An asparagine at the end of a short helix in pli1, an E3 SUMO-protein ligase from Schizosaccharomyces pombe, hydrogen-bonds to both chains of the antibody Fv described here. That helix and two neighbouring loops make up most of the site. Every structure and binding outcome below is computed, not measured.

Target sequence: YSRPFAPVVHSRIRFRKSPFYDILEQFNAPFVVPACVGTRNTISFSFHVTPPALSKLLNDPKQYRVYLFSTPSETIGFGNCLMEFPTPQMELRINNQVAHANYRRLKGKPGTTNPADITDLVSKYAGPPGNNVVIYYMNSTKSYSVVVCFVKVY

Starting Fv: VH: EVQLVESGGGLVQPGGSLRLSCAASGFTFYDYYIHWVRQAPGKGLEWVAYITPYTGWTRYADSVKGRFTISADTSKNTAYLQMNSLRAEDTAVYYCARWSFSAFDIWGQGTLVTVSS VL: DIQMTQSPSSLSASVGDRVTITCRASQDINNYVAWYQQKPGKAPKLLIYRASSLQSGVPSRFSGSRSGTDFTLTISSLQPEDFATYYCQQYDDLPYTFGQGTKVEIK

Backbone model:
């Protein structure tokens, strides 16, 4: 037997609408990245690309992408969430490869941070090892909720 | 030779249980989504469920959710469909099929499940 | 759920005829459509994927096309081995759904 995966009831995060993409599907329950001041922390979680999403990624990769989003955990119940990474002092790895994203916040300009486009690092197979996210970080003063989403880009 | 072979179909009373098997050969079983699709006699095709054999992710049609369980044994290259609380409307030929990311490109020959008093 | 409305439910044709079968999707599904052939007592066989791409080993007399939410399977010159039931399938979203089928019979 392979490891069974039990159904998970997901809490969907409602991000502020963007003219540059539509969020079509959230792949994972919001994963909490705890606050971490003065120390280093590492967290990991997995996500699953559904069969229709994978078909689109393979057949129409210019229009369909996989983005990683983050927002302060305290805000996810209110809707209109803004994209914000936990800290500029972080490294994101997808399937053991470094993702290249801009983690910087523009002071005085909330909501200007882009989600990480991780499409090229996502497994294009149903098989092993699946999709694993590892976040190395330090100096995050808040807890953040992280989701991986299937998006259509414009 | 790429092949899927179903087994385990038969006659069962309403409320009963049955376990179907889908044995794969000739390809890397755990690289693909494996689905079950059923066809009631004289009717069209209905998607039932899928599994990722290595990682164990599953999804079910609403008509079978809570009653059917799909599983896989990668050491035997075999997927299973455990069917519980069977109803007359579950009577069908059950196919397992490989999803090739744009279509079902390999199908088994099917196994008949008849649910009747 | 996405509904696929297939027409006609049956048709009669002679060897050599041009045959067309249509599916209409209940919403925009882009080109995420496959077509299958099924003979009595046999499993379905893939013919077309992505609305118009011919599966390897399938004769070139089979073709597929899309106009908006309408999808068409065409057999340009029907052969004796083509008498079967044909199904469309959408794979834009789960649950995957199929048309009810079109039976092509000898005239």
């Amino acid at each position: 037997y392979s490891r069974p995966f039990a159904p998970v009831v997901h809490s969907r995060i409602r991000f502020r609408k963007s003219p540059f993409y539509d969020i079509l599907e959230q792949f994972n329950a919001p994963f909490v990245v705890p606050a971490c001041v003065g120390t280093r922390n590492t967290i990991s979680f997995s996500f699953h690309v559904t069969p229709p999403a994978l078909s689109k990624l393979l057949n129409d990769p210019k229009q369909y992408r996989v983005y990683l989003f983050s927002t302060p955990s305290e805000t996810i119940g209110f809707g209109n969430c803004l994209m914000e990474f936990p800290t500029p002092q972080m490294e994101l790895r997808i399937n053991n490869q470094v993702a290249h994203a801009n983690y910087r916040r523009l002071k005085g300009k909330p909501g200007t941070t882009n989600p990480a486009d991780i499409t090229d690092l996502v497994s294009k197979y149903a098989g092993p090892p699946g999709n694993n996210v590892v976040i190395y970080y330090m100096n995050s003063t808040k807890s953040y909720s992280v989701v991986v989403c299937f998006v259509k880009v414009y | 030779e790429v092949q899927l072979v179903e087994s385990g179909g038969g006659l069962v009373q309403p409320g009963g249980s049955l376990r179907l098997s889908c044995a794969a050969s000739g390809f890397t079983f755990y690289d693909y989504y494996i689905h079950w699709v059923r066809q009631a006699p004289g009717k069209g095709l209905e998607w039932v469920a899928y599994i990722t054999p290595y990682t164990g992710w599953t999804r079910y049609a609403d008509s079978v959710k809570g009653r059917f369980t799909i599983s896989a044994d990668t050491s035997k290259n075999t997927a299973y469909l455990q069917m519980n609380s069977l109803r007359a409307e579950d009577t069908a030929v059950y196919y397992c099929a490989r999803w090739s990311f744009s279509a079902f490109d390999i199908w088994g020959q099917g196994t008949l499940v008849t649910v009747s008093s | 759920d996405i509904q696929m409305t297939q027409s006609p439910s049956s048709l009669s044709a002679s060897v050599g005829d041009r045959v067309t079968i249509t599916c209409r999707a209940s919403q925009d599904i882009n080109n995420y459509v496959a077509w299958y052939q099924q003979k009595p007592g046999k499993a379905p066989k893939l013919l077309i994927y992505r609305a118009s791409s011919l599966q390897s080993g399938v004769p070139s007399r089979f073709s597929g096309s899309r106009s908006g939410t309408d999808f068409t399977l065409t057999i340009s010159s029907l052969q004796p081995e083509d008498f079967a039931t044909y199904y469309c399938q959408q794979y834009d979203d789960l649950p995957y759904t199929f048309g009810q089928g079109t039976k092509v019979e000898i005239k």

Numbering runs sequentially along each chain, without an antibody scheme. The asparagine is target Asn59, and its helix begins at Pro51. The light chain and CDR-H3 lie against this helix, while CDR-H1 and CDR-H2 reach the target loops around His48 and Pro128. Each variant makes one edit to the template, meaning the best design so far.

Heavy-chain S102D replaces a CDR-H3 serine that hydrogen-bonds to target Asn59. The edit is predicted to weaken binding, so the template keeps serine. Aspartate still bonds to Asn59, but the Fv shifts, and heavy-chain Tyr33 and Thr52 replace Tyr30 and Tyr54 against target Pro128. A negative charge may be unwelcome so near target Asp60.

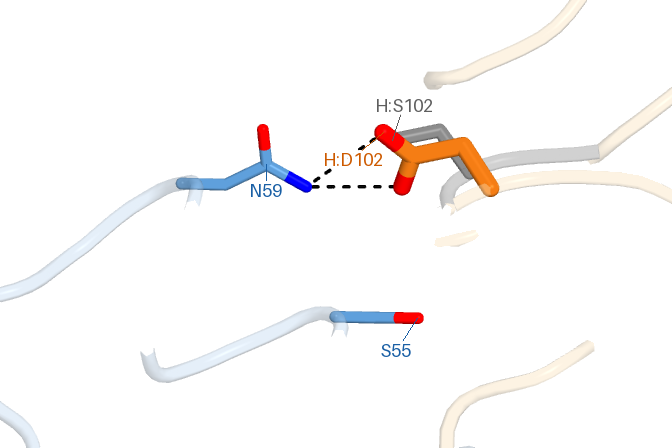
Heavy-chain S102D beside target Ser55 and Asn59, with the old side chain gray, the new one orange and target residues blue. In every panel, a dashed line is a polar contact in that particular model; the discussion ignores those that don't recur across predictions.

Light-chain R50Q, in CDR-L2, changes an arginine that both rests against target Asn59 and hydrogen-bonds to it. Predicted binding is about the same, and arginine stays. Glutamine preserves the hydrogen bond without the packing, which suggests that arginine's charge and length add little here.

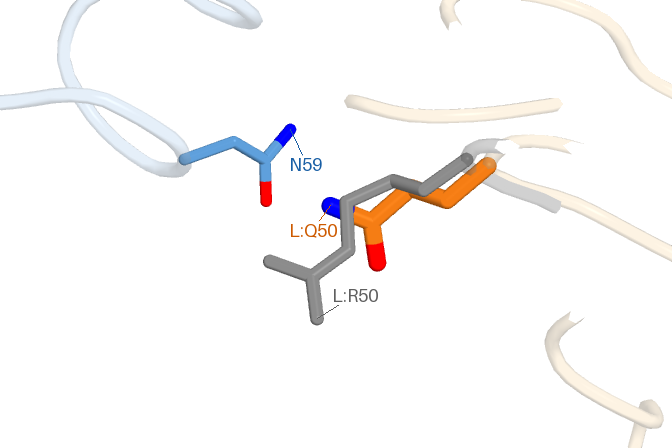
Light-chain R50Q with target Asn59.

Heavy-chain S102H puts an imidazole ring in place of the serine hydroxyl that bonds to target Asn59. This probably weakens predicted binding, and the template is unchanged. Histidine also bonds to Asn59, but light-chain Arg50 no longer packs against that residue. The ring may crowd a spot that the two chains share.

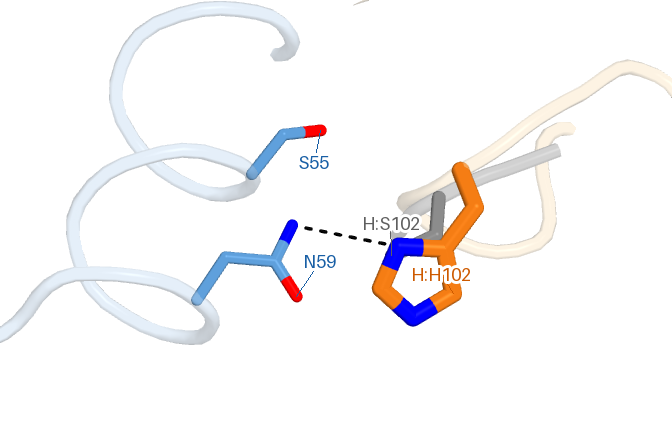
Heavy-chain S102H with target Ser55 and Asn59.

Heavy-chain S102N offers target Asn59 an amide instead of the same serine. The variant is predicted to strengthen binding and becomes the template. The hydrogen bond persists, while heavy-chain Tyr54 gains contact with target Gly127 and heavy-chain Trp57 with target Ser46. Asparagine is close to aspartate in shape but is neutral and can donate as well as accept hydrogen bonds, which may suit an amide partner. Heavy-chain Trp99 loses its bond to target Ser55, but it also does so with R50Q and S102H, so that loss does not track the outcome.

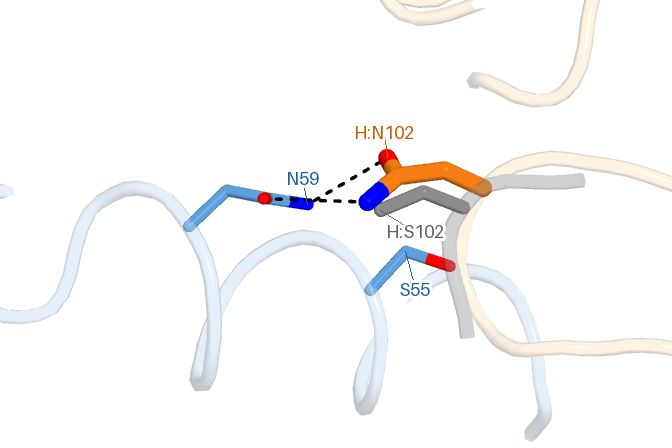
Heavy-chain S102N with target Ser55 and Asn59.

Next door in CDR-H3, heavy-chain F101E replaces a phenylalanine whose ring lies on target Leu54 and Leu58 and whose backbone bonds to target Ser55. Binding is predicted to change little, so phenylalanine remains. Glutamate keeps the backbone bond and the Leu58 contact but gives up Leu54, and CDR-H2 picks up contacts with target Ser2 and Arg3. Either these compensate, or the ring's contact with Leu54 is worth little.

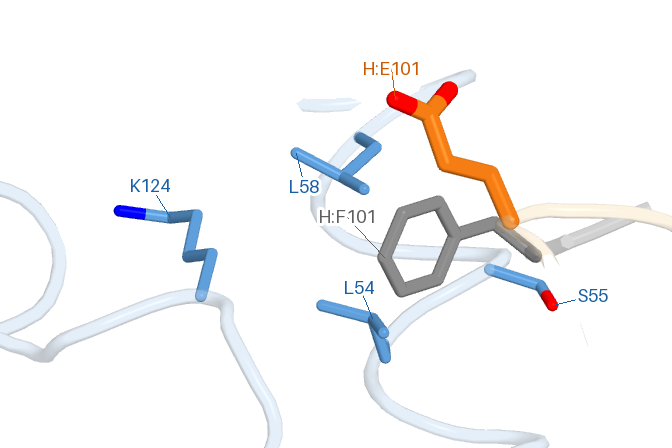
Heavy-chain F101E with target Leu54, Ser55, Leu58 and Lys124.

Heavy-chain T52V exchanges a hydroxyl for a methyl group on a CDR-H2 threonine that touches target Ala126. It is predicted to weaken binding greatly and is dropped. The Fv cannot be placed reliably on the target, leaving no new contacts to interpret. Since valine and threonine are nearly the same size, the hydroxyl may matter, perhaps by supporting the shape of the CDR loop.

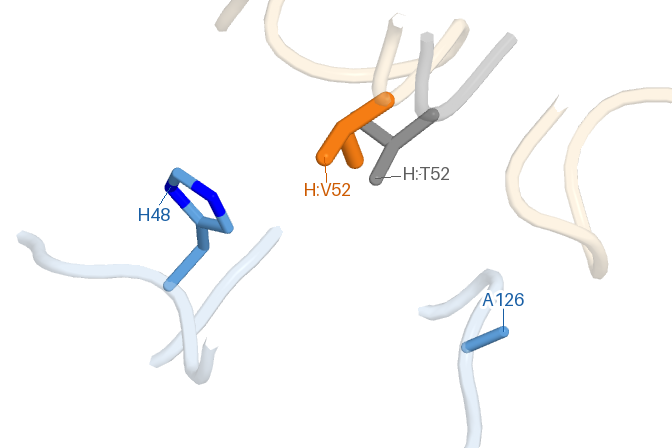
Heavy-chain T52V with target His48 and Ala126.

Also in CDR-H2, heavy-chain W57T replaces a tryptophan spread across target Ser46, Phe47 and His48. Much weaker binding is predicted, and the template retains tryptophan. Threonine only grazes His48, and the hydrogen bond from heavy-chain Tyr50 to that histidine disappears. A short, branched side chain seems unable to cover this stretch of loop as a flat ring does.

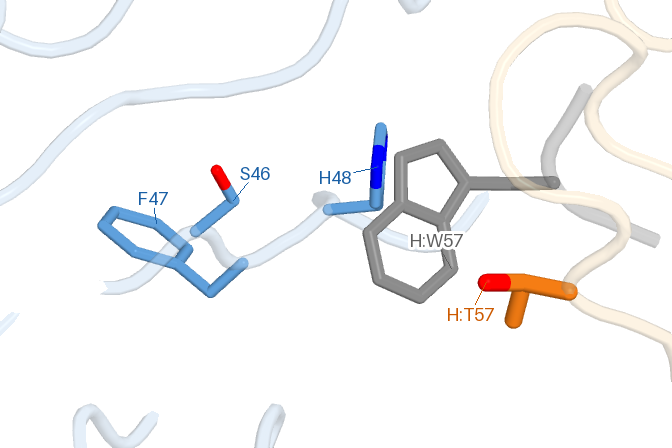
Heavy-chain W57T with target Ser46, Phe47 and His48.

Heavy-chain F101W enlarges the ring that sits on target Leu54 and Leu58. The edit leaves predicted binding essentially unchanged and is not carried forward. Tryptophan holds both leucines and the backbone bond to target Ser55, and it also reaches target Tyr125. However, heavy-chain Tyr30, Tyr33 and Tyr54 lose contacts along target Ala126 to Pro128 as others form nearby, so the gains and losses may cancel.

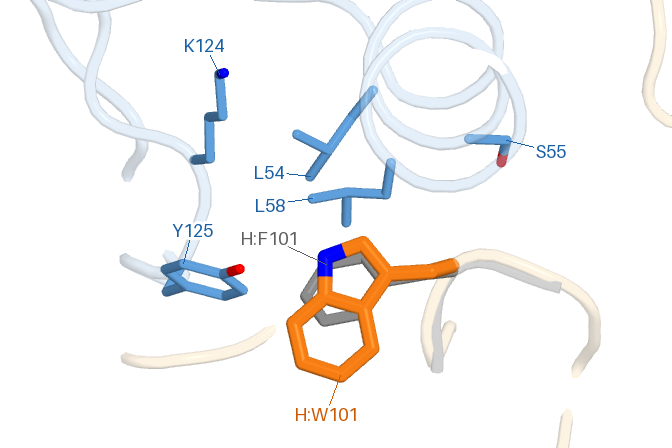
Heavy-chain F101W with target Leu54, Ser55, Leu58 and Tyr125.

Heavy-chain F101Y adds a hydroxyl to that same phenylalanine on target Leu54 and Leu58. This is predicted to strengthen binding, and the template now carries heavy-chain Tyr101 alongside Asn102. Tyrosine keeps the old contacts, touches target Tyr125 and hydrogen-bonds to the backbone of target Ala126. Tryptophan reaches Tyr125 without benefit, so the hydroxyl is the likelier source of the gain, letting one side chain link the target's helix and loop.

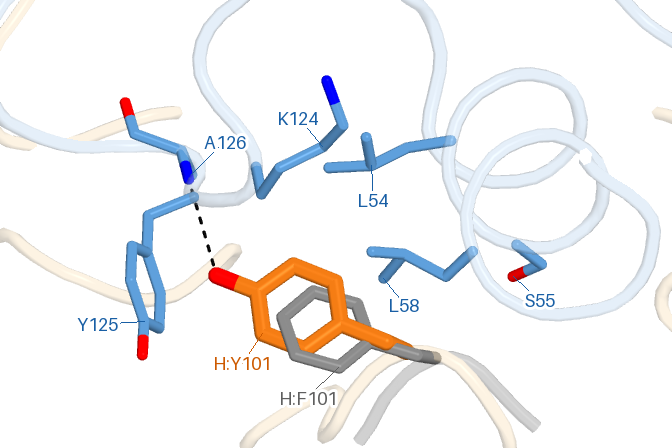
Heavy-chain F101Y with target Leu54, Leu58, Tyr125 and Ala126.

Heavy-chain W57Q substitutes a flexible amide for the tryptophan, which in this template rests on target His48. The prediction is a severe weakening of binding, and the edit is set aside. No dependable arrangement of the complex emerges. Glutamine is longer than threonine yet also fares badly, suggesting that reach cannot stand in for an aromatic face.

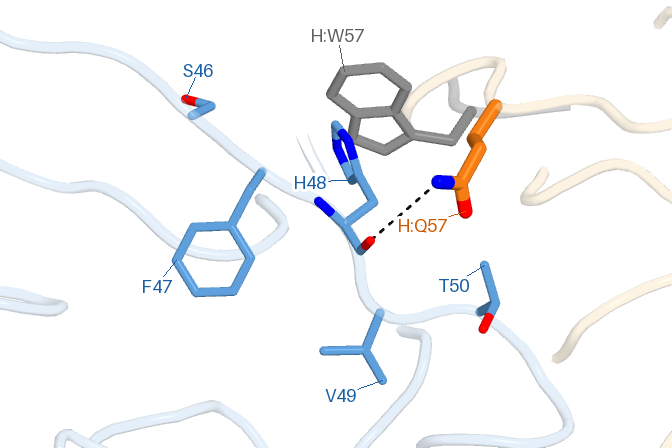
Heavy-chain W57Q with the target loop from Ser46 to Thr50.

In CDR-L1, light-chain Y32W changes a tyrosine that lies against target Lys56 and hydrogen-bonds to target Asp60. Binding is predicted to weaken, so tyrosine stays. Tryptophan still meets Lys56 and adds target Asn59 and Tyr64, but it makes no bond to Asp60. Broader packing apparently does not repay the loss of a hydroxyl paired with a carboxylate.

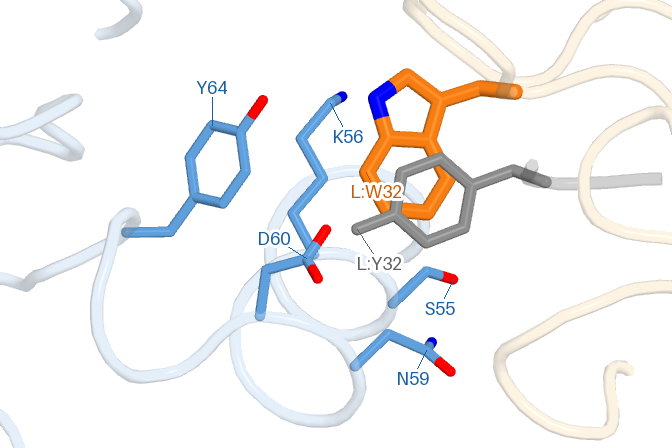
Light-chain Y32W with target Lys56, Asn59, Asp60 and Tyr64.

Heavy-chain W57Y trades the indole on target His48 for a phenol. The exchange is predicted to strengthen binding and joins the template. Tyrosine stays on His48, heavy-chain Thr52 now touches that histidine too, and heavy-chain Tyr54 reaches target Pro129. The smaller ring may let CDR-H2 settle more snugly while preserving the aromatic contact. Heavy-chain Tyr50 gives up its packing on His48, and heavy-chain Tyr101 loses its bond to target Ala126, so that bond appears dispensable in this setting.

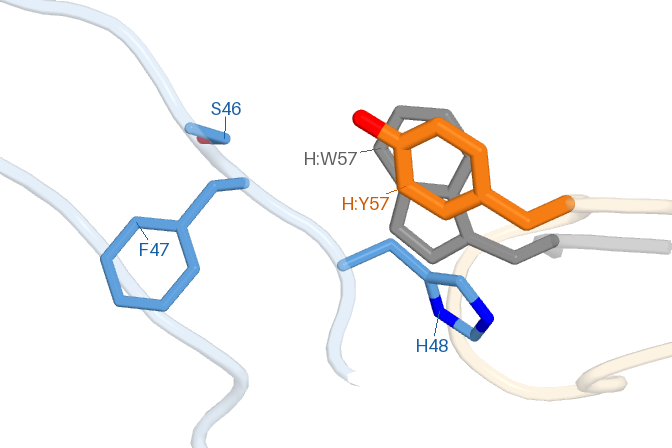
Heavy-chain W57Y with target Ser46, Phe47 and His48.

Heavy-chain T52M puts a long, nonpolar side chain in place of the threonine that now contacts both target His48 and Ala126. It is predicted to weaken binding sharply, and threonine is retained. The modelled complex is too uncertain to show contacts. Methionine may be too large for the space, although it also shares with valine the lack of a hydroxyl.

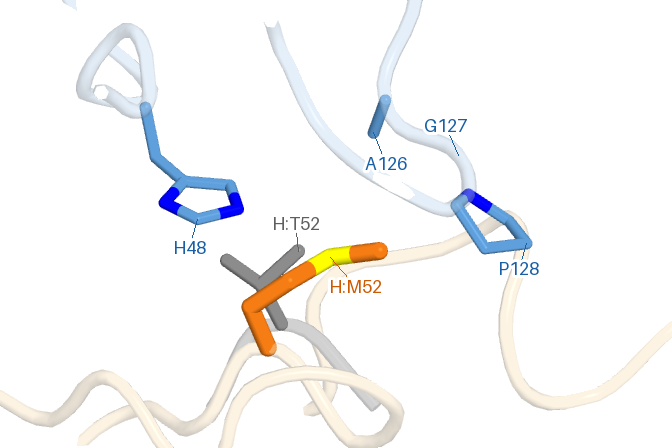
Heavy-chain T52M with target His48, Ala126, Gly127 and Pro128.

Heavy-chain N102Y replaces the asparagine bonded to target Asn59 with an aromatic residue. Predicted binding is far weaker, and the template stands. No trustworthy placement of the Fv is found. Taken with the histidine variant, this suggests that there is little room for a ring beside the end of the helix.

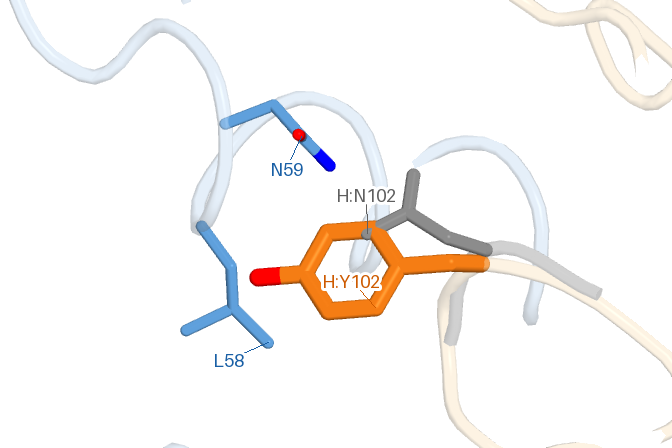
Heavy-chain N102Y with target Leu58 and Asn59.

The best design overall carries heavy-chain W57Y, F101Y and S102N, with the light chain unchanged. It is predicted to bind far more strongly than the starting Fv, and confidence in its modelled interface is moderate.

Final Fv: VH: EVQLVESGGGLVQPGGSLRLSCAASGFTFYDYYIHWVRQAPGKGLEWVAYITPYTGYTRYADSVKGRFTISADTSKNTAYLQMNSLRAEDTAVYYCARWSYNAFDIWGQGTLVTVSS VL: DIQMTQSPSSLSASVGDRVTITCRASQDINNYVAWYQQKPGKAPKLLIYRASSLQSGVPSRFSGSRSGTDFTLTISSLQPEDFATYYCQQYDDLPYTFGQGTKVEIK

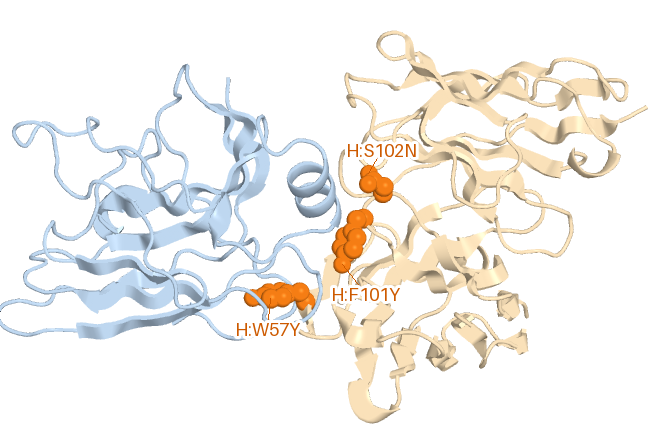
The whole final complex, with the target pale blue, the Fv pale orange and the side chains from heavy-chain W57Y, F101Y and S102N as orange spheres.

At the end of the target helix, the predictions favor well-placed hydrogen-bonding groups. Target Asn59 is best served by a compact, neutral amide at heavy-chain 102, together with arginine or glutamine at light-chain 50. Tyrosine is preferred at light-chain 32, where it spans target Lys56 and Asp60. Heavy-chain 101 tolerates varied side chains, perhaps because it bonds to target Ser55 through its backbone, but tyrosine does best and finishes against target Leu58.

On the target loops, the predictions favor an aromatic ring at heavy-chain 57 against target His48, with tyrosine ahead of tryptophan, and threonine at heavy-chain 52 between target His48 and Ala126. Several unedited residues complete the modelled interface, though their preferences are untested. Heavy-chain Tyr33 and Tyr50 bond to the target's Val49 backbone and His48 respectively, and heavy-chain Tyr30 and Tyr54 cover target Pro128. Light-chain Leu94 and Tyr96 meet target Pro52, and light-chain Asp92 forms a salt bridge with target Lys56.

The predictions argue against an acid or a bulky ring at heavy-chain 102, a nonpolar replacement at heavy-chain 52, losing the ring at heavy-chain 57, and trading the hydrogen bond at light-chain 32 for a larger surface.